Fitting a nanobody to a Pseudomonas DUF2591 protein

Near the start of a DUF2591 domain-containing protein from Pseudomonas, a glutamate sits on a beta strand, holding a negative charge beside a patch of valine and leucine. This protein is our target, and the binder is a nanobody modelled against that mixed surface. All the structures and changes in binding described here come from computation, not experiment.

Target sequence: MSVVEVELRDLEGWALGWAVAQVLGVEVKLSAPHNGTYWRVALASTGYAYRPSTDWNQGGPLMDKYAKCFGMVTDSEPPKFRAFAHDAGPVGFCRIAGGSTILEAFCRALVRLHRGDVVLVPEVLVKPVEVAANAARPV

Starting nanobody: EVQLVESGGGLVQPGGSLTLSCAASGFDVSDYNNAWYRQAPGKKRELVAFINTNGNTQYMDSVKGRFTISRDNAKNSVYLQMNSLRAEDTAVYYCAARRDGSSSRSWGQGTLVTVSS

Here is the predicted structure of the unmutated complex.
């Protein structure tokens, strides 16, 4: 599966969930669209969707473990939230990121901590599946 | 002027190893994100390995554990160590550099790697 560079500030949705899984060593697989336009991320063990940046049941426990602090910043363009993530290791090592929600900001901060400002993600997660023509377009 | 020059390509047997080098001039490699791409005949160019300005590395899945990207700031050079080579690794390999936030990359001319018995 081809990968592409994505700036951390543009990392969202399924691509962000993929990046979180890679950072944490969670085994995931890509699920092809059946009725939708998007490839999705699923846990390899159960087949359930993995999207910790929007699913509080998945993201909340991660925040409990890795979030140092978070809050709203009204003078930022965008994002409107900031979060600090730490690696649960020695004192003082952490990273900040922003997002449109607390979970998004936190997941980005966690990914920044381990990957920096540019992240490689599967191309299918950052491009919508076009009607029939996307993979077959002439160069 | 910004230049990237790849070298170290050649013919190698499956299971073999090869080190690609990318010498940069006109800029400091440490200020850029650096990557290796490859393009096999009839295929689109694909990202293989990536190193950011802080030295953090990322790889496409098919090369993880076999390939290592590194940077030597003193020699202003980027390297790709390729181990356990497979026929599917046959391609022209390109060095690329891109500043954080930039939409454009600087490219080298490419170096051919052929993995064949």
């Amino acid at each position: 599966m081809s990968v592409v560079e994505v700036e951390l500030r543009d990392l969202e949705g399924w691509a962000l969930g993929w990046a979180v899984a890679q950072v944490l060593g969670v085994e995931v697989k890509l699920s092809a669209p059946h009725n939708g336009t998007y490839w999705r991320v699923a846990l390899a063990s159960t087949g359930y969707a993995y999207r910790p940046s929007t699913d509080w049941n998945q993201g909340g426990p991660l925040m409990d473990k890795y979030a140092k602090c978070f809050g709203m910043v009204t003078d930022s363009e965008p994002p409107k939230f900031r979060a600090f993530a730490h690696d649960a290791g020695p004192v003082g090592f952490c990273r900040i990121a922003g997002g449109s929600t607390i979970l998004e900001a936190f997941c980005r901060a966690l990914v920044r901590l381990h990957r920096g400002d540019v992240v490689l993600v599967p191309e299918v997660l950052v491009k919508p599946v076009e009607v029939a023509a996307n993979a077959a377009r002439p160069v | 002027e910004v230049q990237l020059v790849e070298s170290g390509g050649g013919l190698v047997q499956p299971g073999g190893s090869l080190t690609l080098s990318c010498a940069a001039s006109g800029f400091d490699v440490s200020d850029y994100n650096n990557a290796w791409y490859r393009q096999a005949p009839g295929k689109k160019r694909e990202l293989v390995a990536f190193i950011n300005t802080n030295g953090n590395t990322q790889y496409m899945d098919s090369v993880k554990g076999r390939f290592t990207i590194s940077r030597d700031n003193a020699k202003n050079s980027v390297y790709l160590q390729m181990n356990s080579l497979r026929a599917e690794d046959t391609a022209v390999y390109y060095c690329a550099a891109r500043r954080d936030g930039s939409s454009s990359r600087s490219w080298g001319q490419g170096t051919l790697v052929t993995v064949s018995s």

Residues are numbered sequentially along each chain, not by an antibody scheme. The glutamate is the target's Glu5. In the starting model it takes a hydrogen bond from Tyr37 in the nanobody's framework and forms salt bridges with Arg98 and Arg105 in the third binding loop, CDR3. The binder's Leu47 and Phe50 between them cover target Val3, Glu5, Val118 and Leu120, while Asn52 and Gln58 in CDR2 bond to the target's backbone. Each design is made from the best so far, the current lead, beginning with this nanobody.

The first design carries Q58M. The binder's Gln58 lies against target Arg115, Val119 and Leu120 and hydrogen bonds to the backbone of Val118 and Leu120. The mutation is predicted to impair binding severely, and no reliable complex emerges. Methionine is similar in size but lacks the amide, so the likely cost is the bonding to that strand.

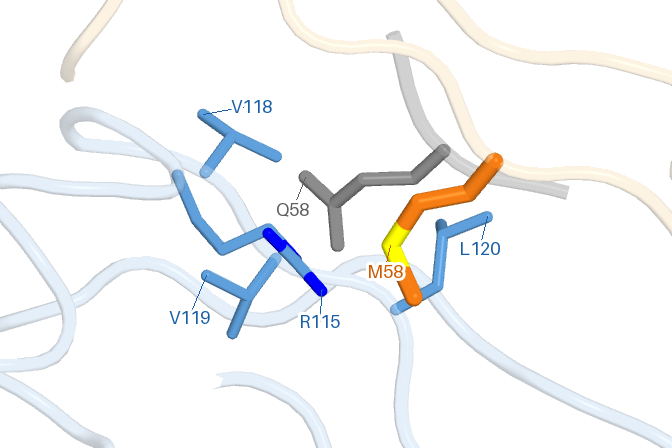
Q58M beside target Arg115, Val118, Val119 and Leu120, with the old side chain in gray, the new one in orange and target residues in blue. Only one of the repeated predictions is pictured each time, with dashes for its possible hydrogen bonds; only those that persist from model to model count as bonds in the text.

Next come N33T and R98K together. Asn33 in CDR1 only grazes target Val118, whereas the binder's Arg98 forms salt bridges with target Glu5 and Glu7. Predicted binding is far weaker, and the nanobody's placement becomes uncertain. Lysine keeps the charge but may not span the glutamates as arginine's broad tip does, though either mutation could be responsible.

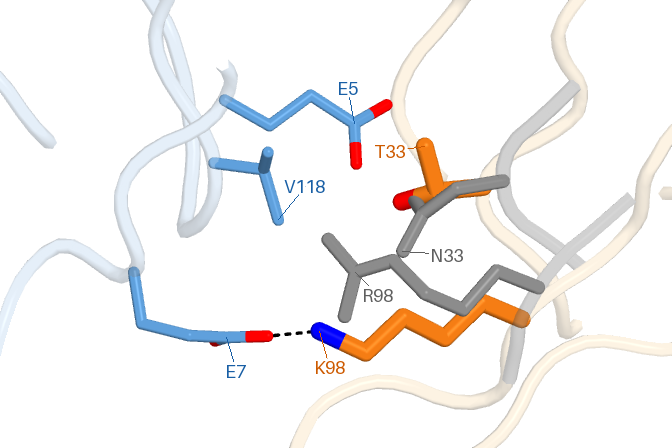
R98K and N33T with target Glu5, Glu7 and Val118.

A35K changes a small CDR1 residue that just reaches target Glu5. The modelled interaction gets much weaker, leaving no dependable structure to inspect. A positive charge near a glutamate sounds attractive, but other binder side chains already surround Glu5, and there is probably no room for lysine.

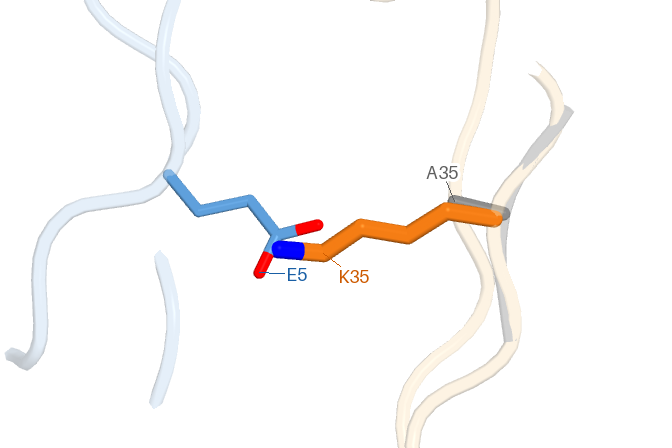
A35K near target Glu5, with the variant laid onto the current lead's pose.

Another design combines F50K and Q58E in CDR2. Phe50 rests on target Glu5, Val118 and Leu120, and Gln58 bonds to the backbone of the latter two. The pair is expected to reduce affinity sharply, and the model finds no convincing arrangement. Both mutations put charge against a partly hydrophobic surface, where shedding water is plausibly expensive.

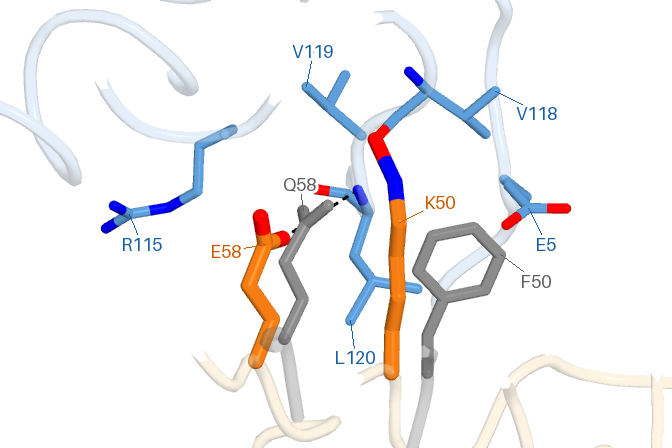
F50K and Q58E among target Glu5, Arg115, Val118, Val119 and Leu120.

D28T and N56T each introduce a threonine. Asp28 in CDR1 has no lasting contact with the target, and Asn56 in CDR2 brushes target His114, Arg115 and Gly116 at the end of a helix. This design is predicted to bind more tightly and becomes the current lead, so both mutations carry forward. Thr56 now sits against Arg115, while Thr28 stays out of the interface. Threonine's compact branch may suit the long arginine side chain, but neither mutation is tested alone.

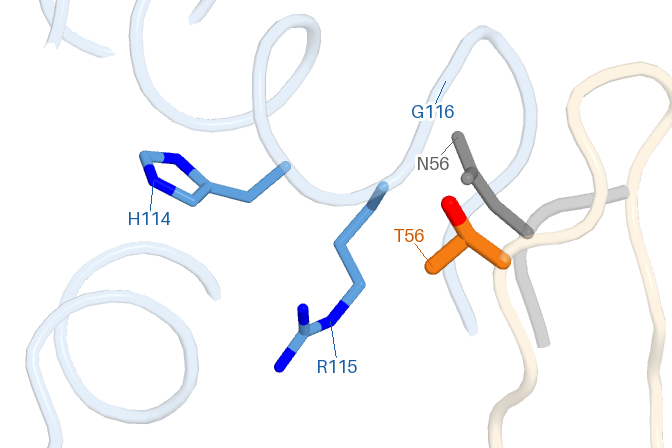
N56T next to target His114, Arg115 and Gly116.

In CDR3, S103D is paired with R105Y. Ser103 makes no consistent contact, and Arg105 forms a salt bridge with target Glu5. Predicted binding is much weaker, with no trustworthy pose. Removing a positive charge and adding a negative one probably makes the loop a poorer partner for the acidic strand.

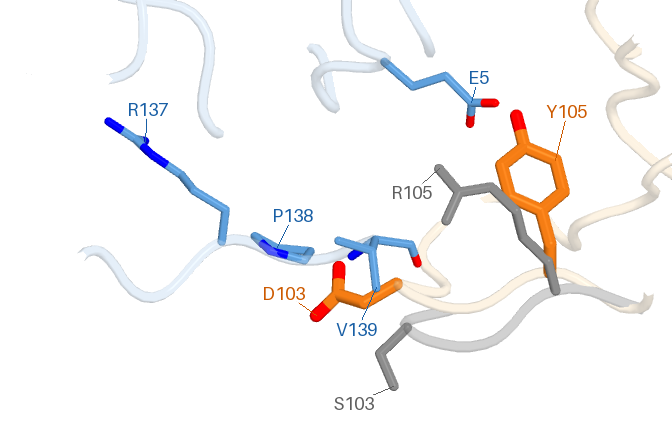
R105Y and S103D laid onto the current lead's pose, with target Glu5, Arg137, Pro138 and Val139.

G101L and S102R alter the same loop. Gly101 hydrogen bonds through its backbone to target Glu7, while Ser102 has no regular partner. Predicted binding is essentially unchanged, and the current lead stays. The nanobody does shift, however. Leu101 settles on target Glu5, Val6, Glu7 and Val118, binder Lys64 bonds to target Gln22, and binder Asp100 escapes the like charge of target Asp117. In exchange, Arg102 approaches the positive target Arg9, and the binder loses the links from Tyr37 to Glu5 and from Arg98 to Glu7. The gains and losses appear to cancel.

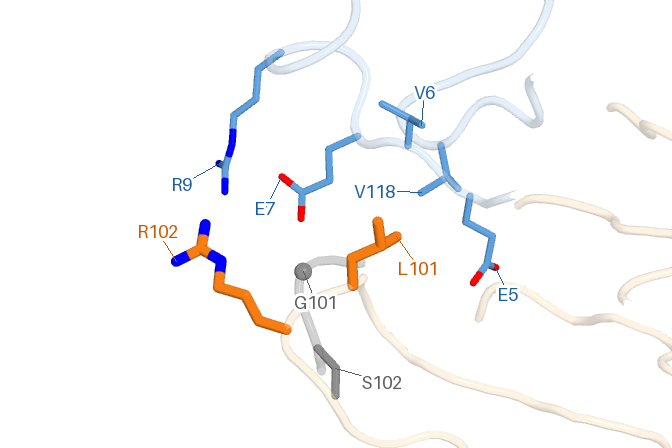
G101L and S102R with target Glu5, Val6, Glu7, Arg9 and Val118, the old binder laid onto the new pose.

R98W puts tryptophan in place of the binder arginine that bridges target Glu5 and Glu7. It is predicted to impair binding greatly, and the complex cannot be placed with confidence. A bulky neutral ring presumably cannot stand in for those salt bridges.

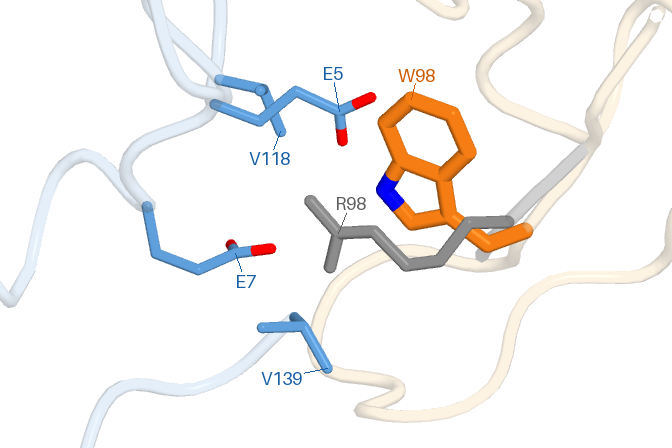
R98W laid onto the current lead's pose, near target Glu5, Glu7, Val118 and Val139.

Y59L replaces a CDR2 tyrosine that has only a glancing contact with target Leu120. The modelled interaction becomes far weaker and yields no credible pose. So light a contact does not explain the result. Perhaps the tyrosine supports the nanobody's own structure around Gln58.

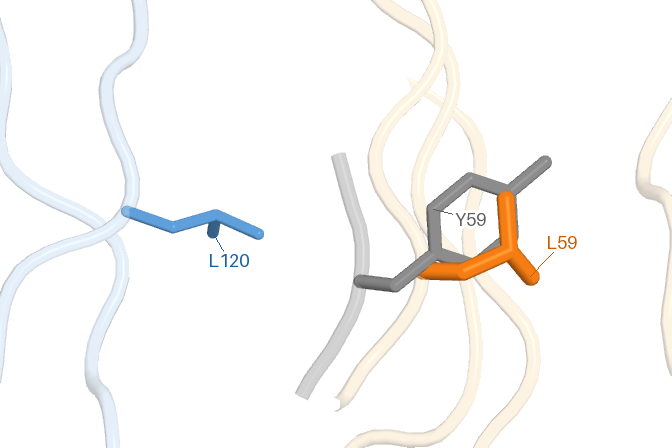
Y59L beside target Leu120.

The next design makes F50M and T56S, at binder positions that touch target Glu5, Val118 and Leu120 in the first case and Arg115 in the second. It is predicted to bind more weakly. Met50 and Ser56 keep the same partners, so the contacts offer no clear cause. A flexible chain in place of a ring, or the loss of threonine's methyl group, may loosen the fit.

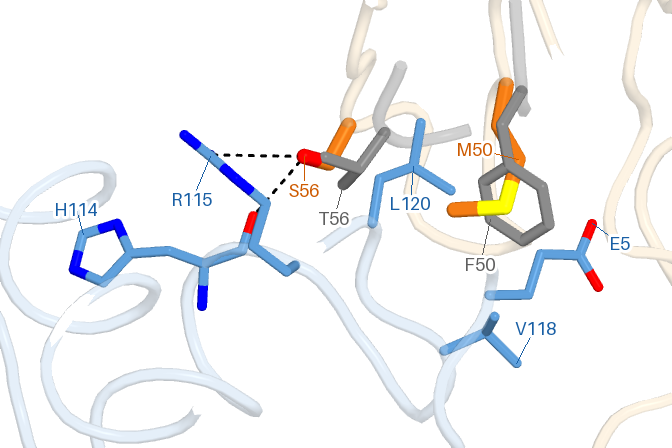
F50M and T56S with target Glu5, His114, Arg115, Val118 and Leu120.

F50Y and N52Q add a hydroxyl to the binder ring covering target Val118 and Leu120 and lengthen the amide that bonds to the backbone of target Arg115. Together they are expected to reduce affinity substantially, and no clear binding mode remains. Both look conservative, but a snug site may have no space for the hydroxyl, and a longer amide may overshoot its partner.

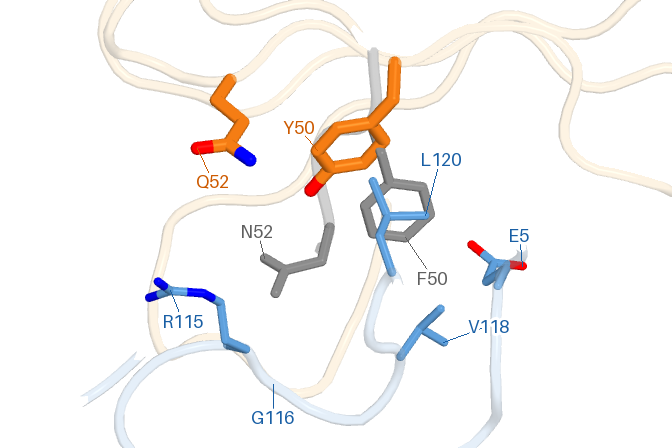
F50Y and N52Q near target Glu5, Arg115, Gly116, Val118 and Leu120.

With R98N, the binder's bridge to target Glu5 and Glu7 gives way to a short polar residue. Predicted binding is far weaker, and the pose is unresolved. Since small asparagine and large tryptophan fare alike, the missing charge and reach seem a better explanation than crowding.

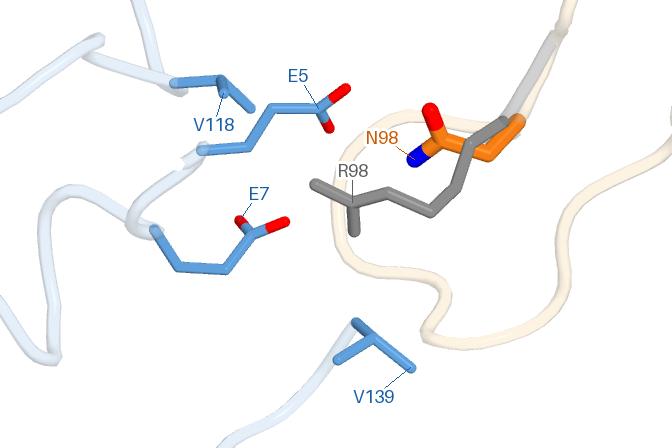
R98N laid onto the current lead's pose, with target Glu5, Glu7, Val118 and Val139.

Q58K returns to the binder glutamine that holds the backbone of target Val118 and Leu120. This design is predicted to bind much more weakly, again without a reliable structure. Like methionine, lysine cannot both donate and accept hydrogen bonds as an amide does, and its charge would also lie near target Arg115.

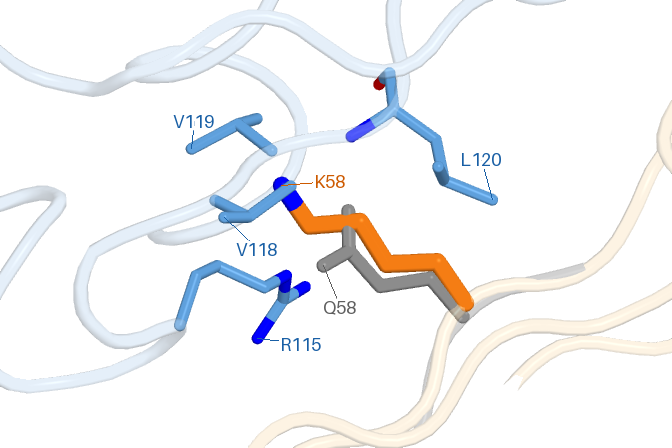
Q58K laid onto the current lead's pose, beside target Arg115, Val118, Val119 and Leu120.

D100S changes a CDR3 aspartate that, in the current lead, sits close to target Glu7 and Asp117. The mutation is predicted to improve binding, and this design becomes the current lead. Ser100 hydrogen bonds to Glu7, and binder Thr56 trades its packing against target Arg115 for a bond to that residue's backbone. The likely benefit is relief of repulsion, with a small neutral hydroxyl replacing an acid among acids.

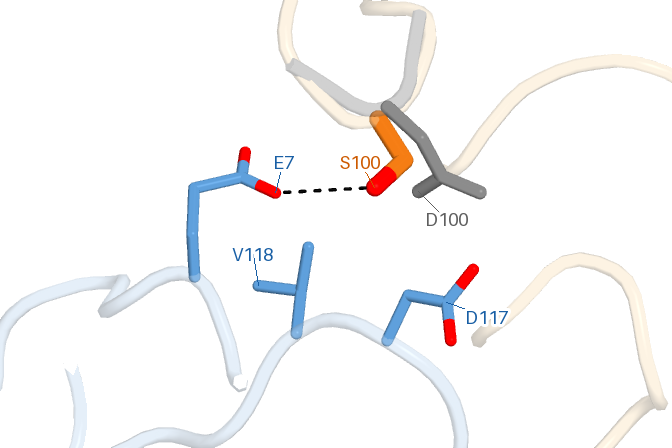
D100S with target Glu7, Asp117 and Val118.

F50M and Q58E are then tried together, changing the binder's ring over target Glu5, Val118 and Leu120 and its amide along the neighbouring backbone. The modelled interaction gets far weaker. Met50 keeps the old partners and adds target Val119, binder Asn33 meets Val118, and Glu58 gains a salt bridge with target Arg115. Yet Glu58 retains only the backbone bond to Leu120, losing the one to Val118. Glutamate has no hydrogen to donate, which may matter more than the added contacts, although Met50 could share the blame.

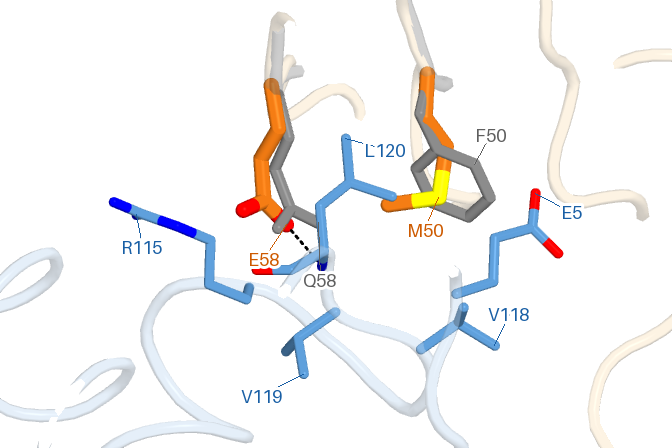
F50M and Q58E among target Glu5, Arg115, Val118, Val119 and Leu120.

R98H and S100V replace the binder's salt bridges to target Glu5 and Glu7 and its serine bonded to Glu7. The pair is predicted to impair binding heavily, and the model cannot settle on a placement. Histidine is shorter than arginine and mostly neutral, and valine has no hydroxyl, so both probably suit the glutamates poorly.

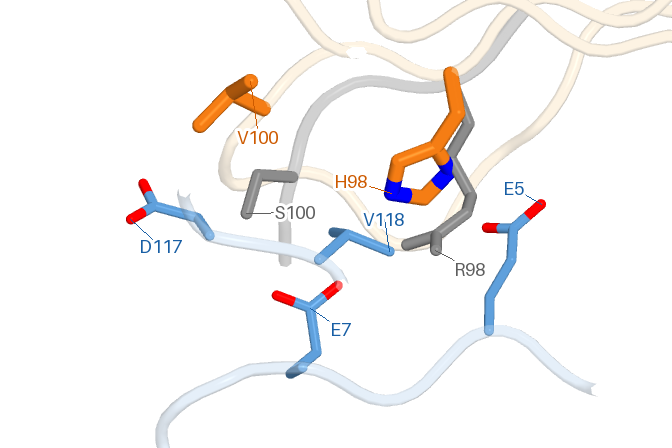
R98H and S100V laid onto the current lead's pose, near target Glu5, Glu7, Asp117 and Val118.

N52Y and G101H bring in rings. In the current lead, binder Asn52 bonds to the backbone of target Arg115 and Val118, and the backbone of binder Gly101 bonds to target Glu7. Predicted binding is much weaker. Tyr52 leans on Arg115 and bonds to the backbone of target Leu120, while His101 touches and bonds to target Asp117. Binder Asn54 and Asp61 gain bonds to the target backbone at His114 and Met1 respectively, and binder Arg98 meets Val118. However, binder Leu47 leaves target Val3, Phe50 leaves Val118, and Thr56 loses its bond to Arg115. The larger side chains may be prying the hydrophobic surfaces apart.

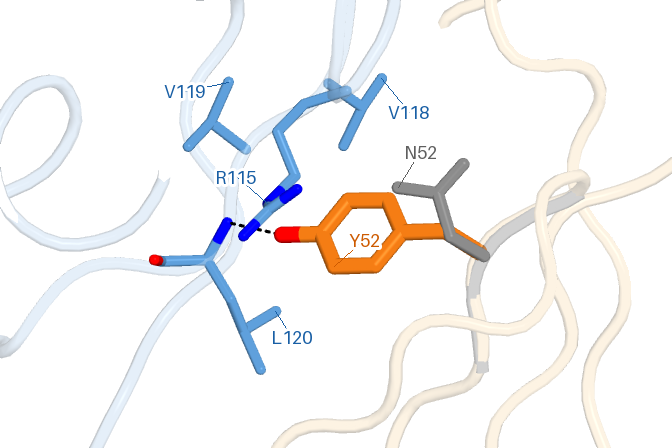
N52Y with target Arg115, Val118, Val119 and Leu120, the old binder laid onto the new pose.

N54G removes a CDR2 side chain that skims target Arg115 and Gly116. It is expected to enhance affinity and is kept in the current lead. Gly54 has no persistent target contact, and the hydrogen bonds from binder Thr56 to target Arg115 and binder Ser100 to target Glu7 disappear. The contacts therefore do not account for the gain. Glycine may simply let the loop turn with less strain.

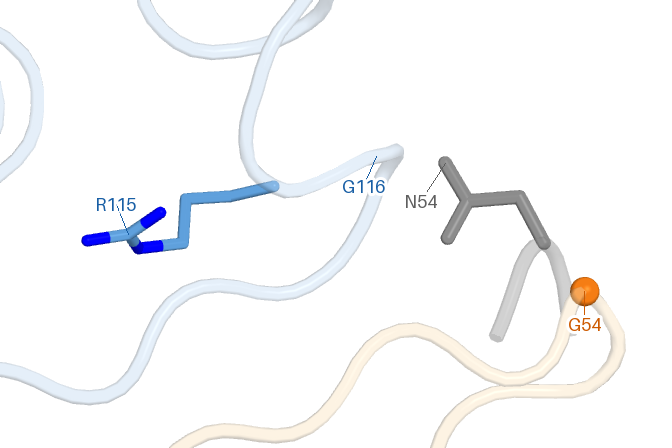
N54G beside target Arg115 and Gly116.

That design is the best overall, carrying D28T, N54G, N56T and D100S. It is predicted to bind far more tightly than the starting nanobody, and its interface is modelled with confidence.

Final nanobody: EVQLVESGGGLVQPGGSLTLSCAASGFTVSDYNNAWYRQAPGKKRELVAFINTGGTTQYMDSVKGRFTISRDNAKNSVYLQMNSLRAEDTAVYYCAARRSGSSSRSWGQGTLVTVSS

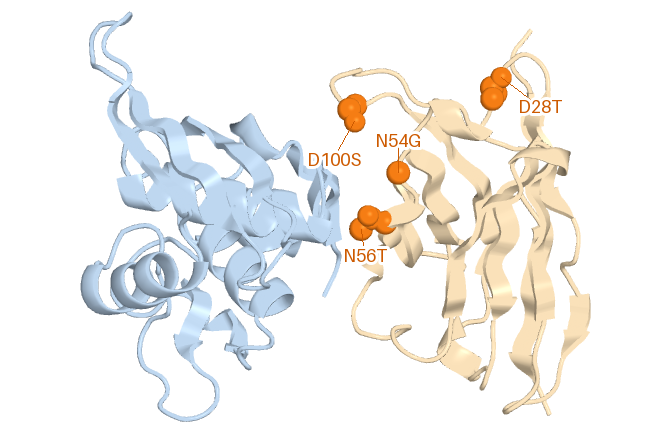
The whole final complex, with the target in pale blue, the binder in pale orange and side chains that differ from the start as orange spheres.

For this target, the predictions favor a binder that meets the acidic strand with long, positive side chains. Arg98 pairs with target Glu5 and Glu7, Arg105 and Tyr37 also engage Glu5, and the backbone of Gly101 bonds to Glu7. Beside them, the binder's Leu47 and Phe50 supply hydrophobic cover for the valine and leucine patch, while the neutral amides of Asn52 and Gln58 hold the target's backbone. Among these, the evidence is most direct for arginine at 98 and glutamine at 58, where single mutations are very costly.

Around that core, the predictions favor small, neutral binder residues: serine at 100, glycine at 54 and, less certainly, threonine at 56. They argue against an acid near target Glu7 and Asp117, lysine in place of binder Ala35, extra bulk across positions 52 and 101, and assuming that a lightly engaged residue such as binder Tyr59 is free to change.